The target is a YCII-related domain-containing protein, possibly just one domain of it, and the binder is a 75-residue minibinder with three helices.

Target sequence: MTQYLMSVLNDADTRATEAEAAAIDVFNAKMRADGHWVFAGGLAAPGSATVVDARDGQPVFTDGPYLESKEHIVGFWIVEAAHLDEALRLAAAGSKACNRRVELRPFLGA

Starting binder: NSAEEFRDQAKEIIEDWKEEDDKDDEEFYEAAEDLVDALVDVMEAKENGEDEDTIRKLREDFAEARAELIEVANQ

Predicted starting complex, target first:
């Protein structure tokens, strides 16, 4: 089994509707029932981010996301799947449930 | 209107999963459909302007359906 990150993109600047939240609940339950679930979470808005850089000894803290872009992730799933084809089907189902684009990326060394 | 749109979209997603699923997960799909129906009942009650006690009881039913879905998913 390989682990994948499914990153949810902000195709609209609005929070999930109640209907989208319920569809996500069903999708999450399906991932658990089928043994694909590892972890998932929603992320606070990019304005809550802090970039920390301590490579030169003293930490430097910069408010905001590391990318100043209209595009950012709003949540993610970490799932297990036997094959890329299966992972793509999970990502498609997740994309439909949350009504947003999902980026699928395998973990290194899985 | 909104409730009807949610019902149609959610049922289509569930039907797509049933068609692609090679497991017999009848209990799971019944729980998932029950969750959808319970949320639709809440949405319709709000749209129809039903009283707060009615909406609260329907939200309790939704919470129970959600709990059952989670329980079935973890079996």
């Amino acid at each position: 089994m390989t682990q994948y990150l499914m990153s949810v993109l902000n195709d609209a600047d609005t929070r999930a509707t109640e209907a989208e939240a319920a569809a996500i609940d069903v999708f999450n339950a399906k991932m658990r029932a089928d043994g694909h679930w590892v972890f998932a979470g929603g992320l606070a808005a990019p304005g809550s981010a802090t970039v920390v850089d301590a490579r030169d000894g003293q930490p430097v803290f910069t408010d905001g996301p590391y990318l100043e872009s209209k595009e950012h992730i709003v949540g993610f799933w970490i799932v297990e799947a036997a094959h890329l084809d299966e992972a793509l089907r999970l990502a498609a189902a997740g994309s439909k449930a949350c009504n947003r684009r999902v980026e699928l990326r395998p973990f290194l060394g899985a | 209107n909104s409730a009807e749109e949610f019902r149609d979209q959610a049922k289509e997603i569930i039907e797509d999963w049933k068609e692609e699923d090679d497991k017999d997960d009848e209990e799971f799909y019944e729980a998932a459909e029950d969750l959808v129906d319970a949320l639709v009942d809440v949405m319709e009650a709000k749209e129809n302007g039903e009283d707060e006690d009615t909406i609260r009881k329907l939200r309790e039913d939704f919470a129970e359906a959600r709990a059952e879905l989670i329980e079935v998913a973890n079996q």

The site is mostly helical. One stretch of the target, from E18 to D34, presents small or nonpolar residues (A19, A22, A23, V26, F27, A29, A33) among charged ones (E18, D25, K30, D34). A second stretch contributes R89, A93, K96 and A97. All structures and outcomes here come from computational prediction, and none has been confirmed by experiment. Mutations are always in the binder, and each variant is built on the best design so far.

What does L39->K do in the binder's second helix? It scores above the starting design and is kept. Leucine only rests against target E18, whereas lysine keeps that contact, adds a salt bridge and also reaches target A22. Binder R59 loses its own bridge to E18. Lysine probably suits the spot because it offers both a hydrocarbon stem for packing and a positive tip for the glutamate.

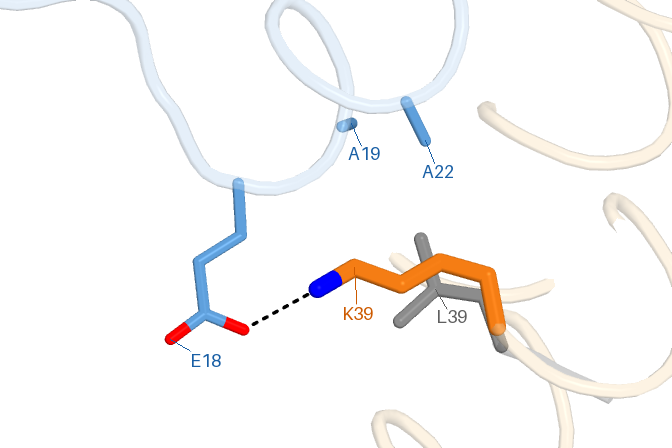
L39->K beside target E18, A19 and A22, with the old side chain gray, the new one orange and target residues blue. These views use one predicted model apiece and draw its polar contacts as dashes; a bond that most other predictions lack is treated as absent in the text.

How does W17->S/F28->Y fare? It scores far below the best design so far, and no reliable bound arrangement is predicted. Binder W17, in the first helix, had covered target V26, F27, K30 and A93, while binder F28, in the second, lay against target A29, K30 and A33. Serine cannot fill the space of a tryptophan, which is a likely cause, but the tyrosine's added hydroxyl may also matter.

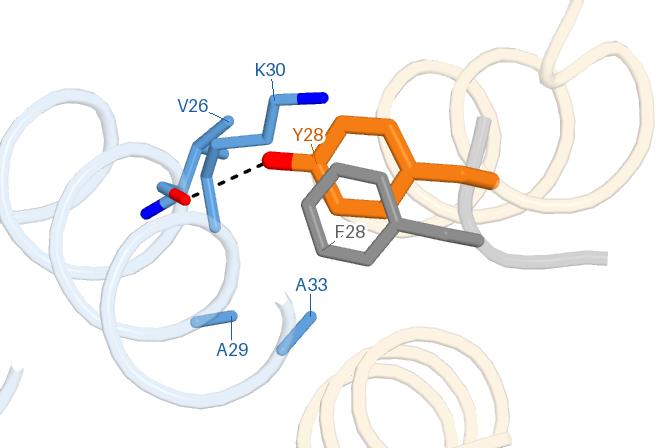
F28->Y with target V26, A29, K30 and A33.

What happens with A73->F, in the third helix? This variant falls far below the best design so far, with no dependable placement on the target. The alanine sits against target A29 and A33, close enough for a backbone-to-backbone hydrogen bond with A33. So near an approach probably leaves no room for a phenyl ring.

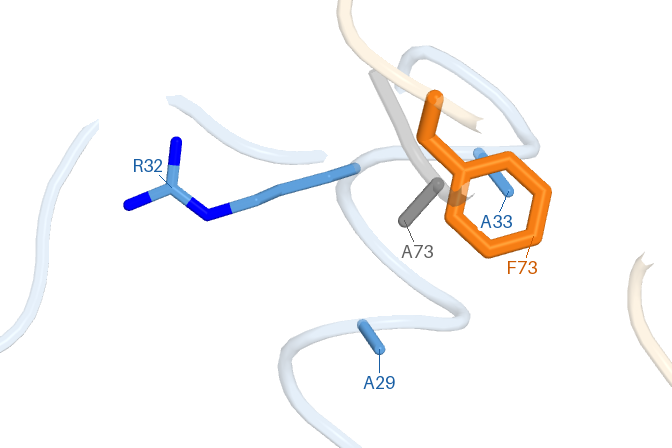
A73->F with target A29, R32 and A33.

What is the effect of A10->V, in the first helix? It scores above the best design so far and is carried forward. Alanine makes no consistent contact, but valine reaches target A23 and V26, apparently filling a small nonpolar gap. Around target E18, binder R59 recovers its salt bridge while binder K39 gives up its packing contact.

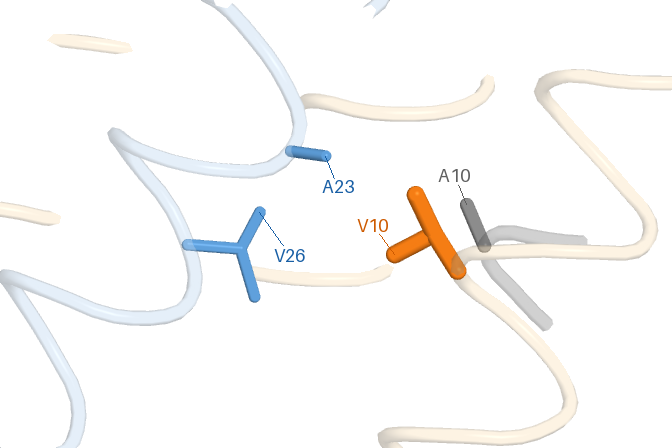
A10->V with target A23 and V26.

Where does V40->A/R66->G land? Far below the best design so far, and with the binder displaced. Binder R66, in the third helix, lies along target D25 and forms a salt bridge with it; glycine does neither and also tends to weaken helices. Position 40, in the second helix, has no lasting target contact as either residue. In the shifted complex, binder V10 leaves target V26 and binder W17 leaves target K30. Losing the arginine is the more visible explanation, though the smaller residue at 40 could affect the binder's own fold.

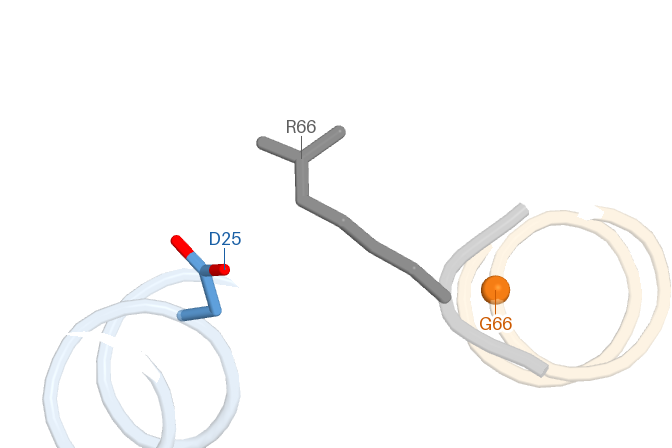
R66->G with target D25.

How does Q9->E, in the first helix, compare? It scores far below the best design so far. Glutamine hydrogen-bonds to the backbone of target K96, while glutamate hardly reaches that residue despite its opposite charge. The likely reason is that an amide can donate a hydrogen bond to a backbone carbonyl and a carboxylate cannot. Binder V10 and F62 also lose contact with target V26 and A22, respectively.

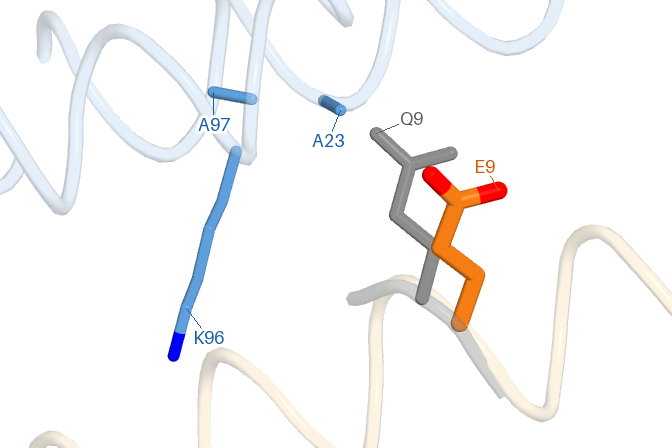
Q9->E with target A23, K96 and A97.

What comes of F6->W/L69->P? The pair scores far below the best design so far, and the prediction cannot settle on a complex. Binder F6, in the first helix, covers target A19, A22 and A23, and binder L69, in the third, fits against target V26 and A29. Tryptophan may be too large, and proline may disrupt its helix, but this variant cannot separate the two effects.

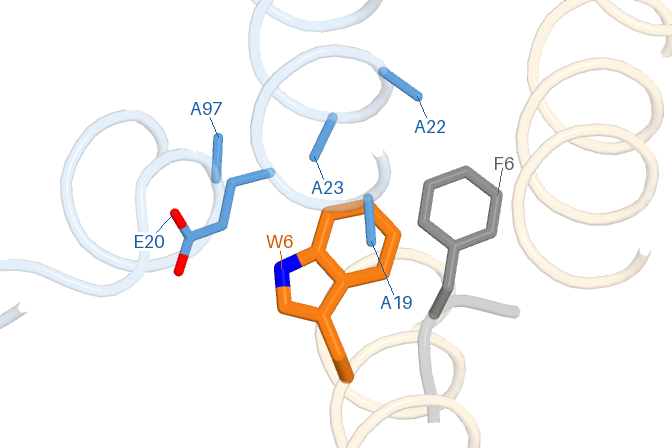
F6->W with target A19, E20, A22, A23 and A97.

What does E20->Y do in the first helix? It scores below the best design so far. The glutamate only grazes target R89, whereas tyrosine lies against R89, A92 and A93. Meanwhile binder V10 loses target A23 and V26, and binder I13 loses target K96. The ring seems to gain contact at the edge of the site at the expense of packing nearer the middle.

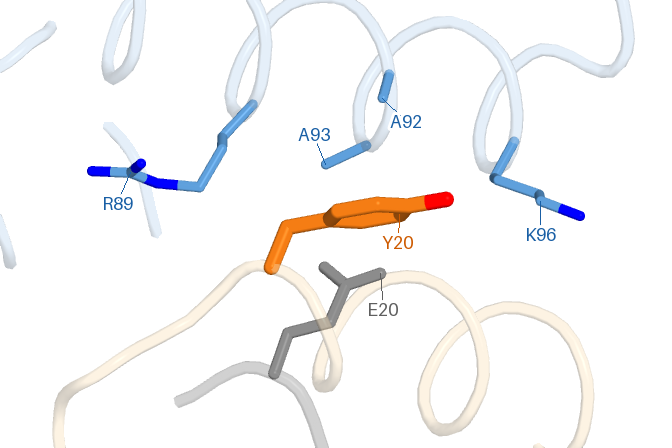
E20->Y with target R89, A92, A93 and K96, the old binder laid onto the new pose.

How does L69->W turn out? Its score is far below that of the best design so far, and the binder has no trustworthy predicted position. Leucine's contacts with target V26 and A29 are nonpolar, so tryptophan's chemistry is reasonable, but its broad, rigid rings are probably too bulky for the space.

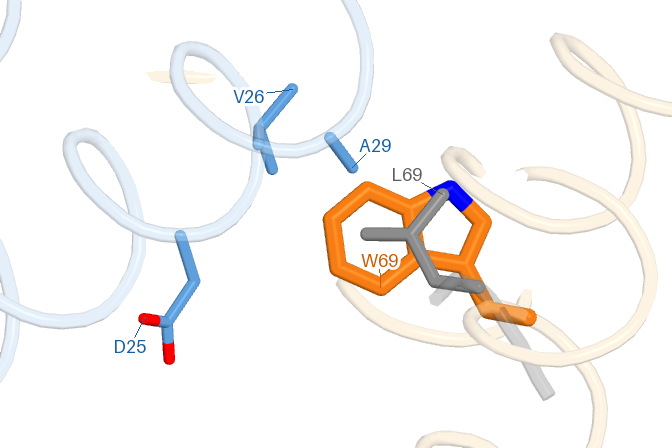
L69->W with target D25, V26 and A29.

What about R59->I/L69->F, both in the third helix? Together they score below the best design so far. Isoleucine gives up the arginine's salt bridge with target E18. Phenylalanine still touches target V26 and A29, but the binder shifts: its V10 moves from target A23 and V26 to A19, and its W17 loses target K30. Either the missing charge or the larger side chain could be responsible.

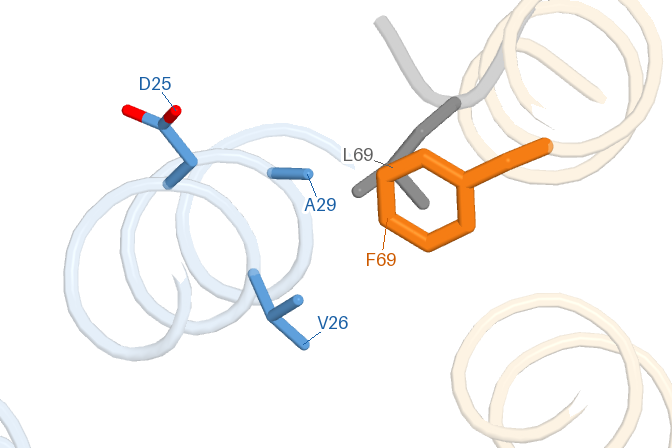
L69->F with target D25, V26 and A29.

How does F28->L/K46->N, in the second helix, perform? It scores above the best design so far, and both mutations are kept. Leucine touches the same target residues as phenylalanine (A29, K30 and A33), while asparagine drops the lysine's salt bridge with target E18. Nearby, binder A32 now reaches target V26, and binder D25 pairs with target K30, though it also approaches the like-charged target D34. The smaller leucine may let this region settle closer, but neither mutation is tested alone, so neither can take the credit.

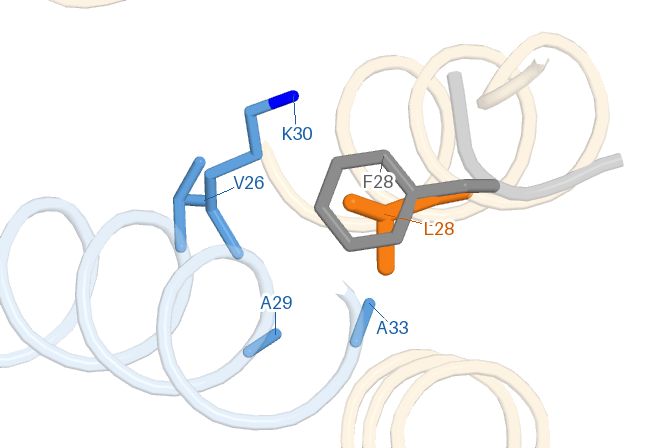
F28->L with target V26, A29, K30 and A33.

What does L69->F do by itself on this updated binder? It scores far below the best design so far, with no convincing complex. Phenylalanine did reach target V26 and A29 in the earlier pair, although in a shifted binder with a different sequence. With tryptophan also faring poorly, the results suggest that aromatic rings fit here less easily than leucine.

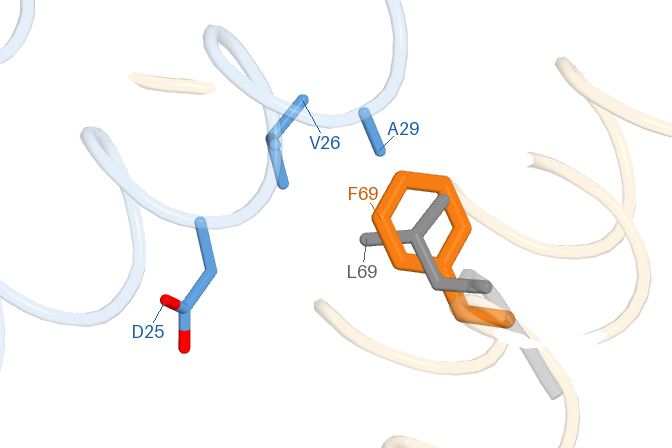
L69->F with target D25, V26 and A29.

What is the result of Y29->F/L35->Y, in the second helix? The variant sits far below the best design so far. Removing the hydroxyl at binder position 29 removes the hydrogen bond to target K30. At 35, tyrosine keeps leucine's contact with target A22, adds target D25 and V26, and hydrogen-bonds to D25. Yet binder W17, A32 and F62 lose target A93, V26 and A22, respectively. The lost bond to K30, crowding by the new ring, or both could explain the drop.

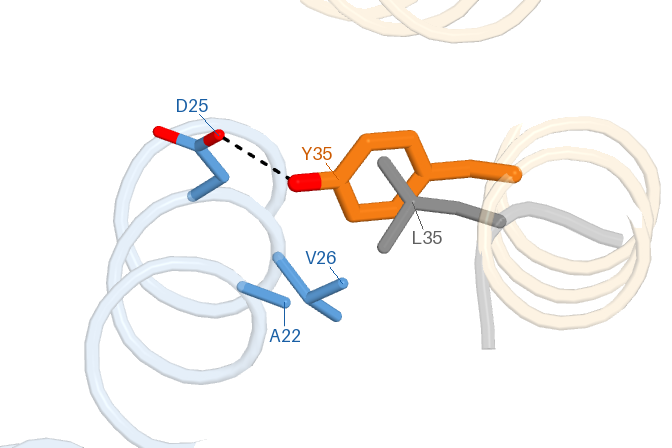
L35->Y with target A22, D25 and V26.

How does E12->W, in the first helix, fare? It scores far below the best design so far. Glutamate forms a salt bridge with target K96, while tryptophan finds no stable partner. Packing by binder F6, L35 and M43 on target A23, A22 and A19, respectively, is lost too, which suggests that the charge pair helps hold the binder in place.

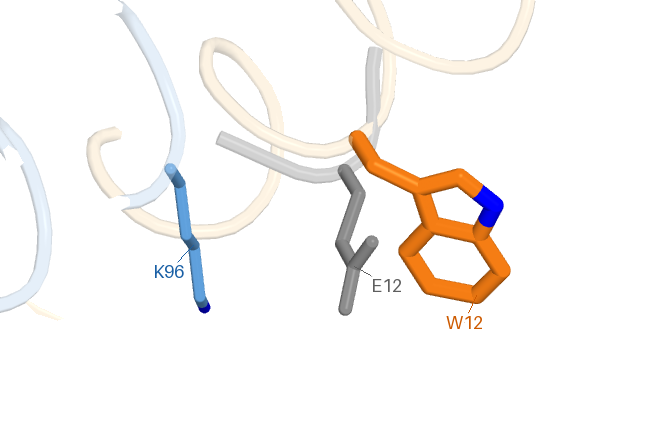
E12->W with target K96.

What follows from F62->R, in the third helix? A score far below the best design so far. Phenylalanine rests on target A22, but arginine makes no regular contact, even with target D25 nearby. Binder F6 and V10 lose target A23, and binder Q9 loses its bond to the backbone of target K96. A charged side chain probably suits this nonpolar patch poorly.

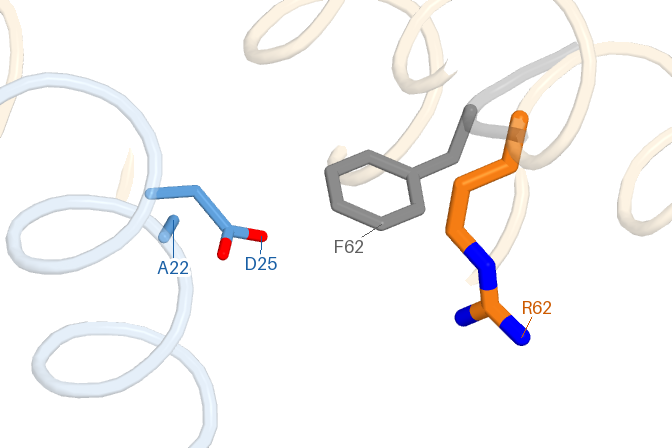
F62->R with target A22 and D25.

What does L35->V do in the second helix? It scores below the best design so far. Leucine touches target A22, whereas the shorter valine touches target V26 instead. Valine's reduced reach and weaker preference for helices may both contribute, though the contacts alone do not settle the cause.

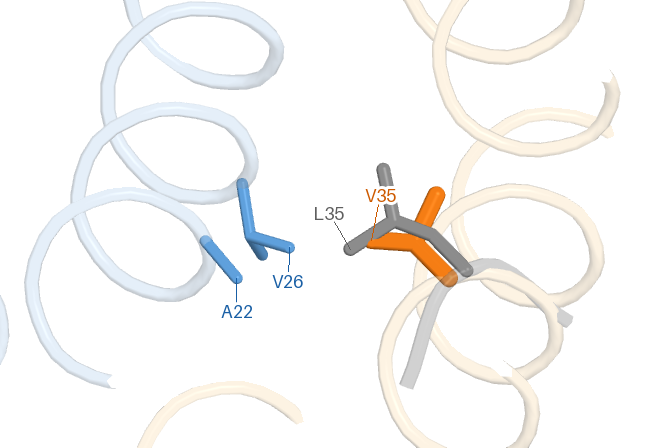
L35->V with target A22 and V26.

The best design overall carries A10->V/F28->L/L39->K/K46->N. It scores far above the start, and its interface is predicted with confidence.

Final binder: NSAEEFRDQVKEIIEDWKEEDDKDDEELYEAAEDLVDAKVDVMEANENGEDEDTIRKLREDFAEARAELIEVANQ

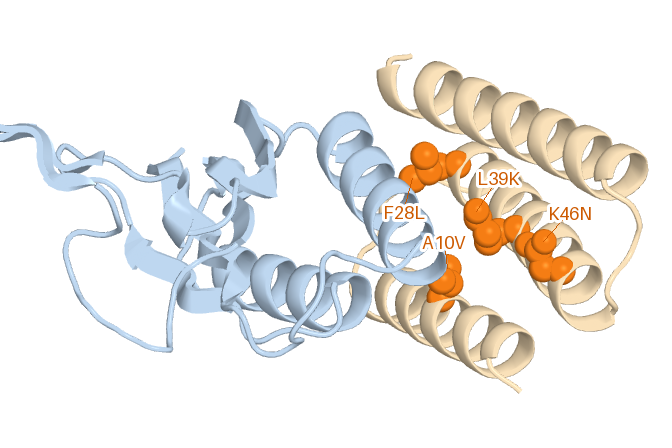
The whole final complex, with the target pale blue, the binder pale orange and side chains that differ from the start as orange spheres.

The predictions favor closely fitted nonpolar side chains over the target's alanines and V26. Binder F6, L35 and F62 gather around target A22, V10 fills the space by target A23 and V26, and W17 spans both stretches of the site. Binder L28, L69 and a small A73 cover target A29. The evidence for V10, L35, F62, L69 and A73 comes from single mutations, while that for F6, W17 and L28 comes only from pairs.

Around this patch, the predictions favor matched polar partners: lysine at binder position 39 for target E18, and, at target K96, glutamate at 12 for the side chain and glutamine at 9 for the backbone. Binder R66 at target D25 and binder Y29 at target K30 also look worth keeping, though each was changed only alongside another residue.

The changes to avoid, on these predictions, are aromatic rings at binder positions 12, 20, 69 and 73, arginine at 62, glutamate at 9 and valine at 35. Extra contacts by one side chain are not enough, as the variants with tyrosine at 20 or 35 show: both lose packing elsewhere and score below the designs they come from.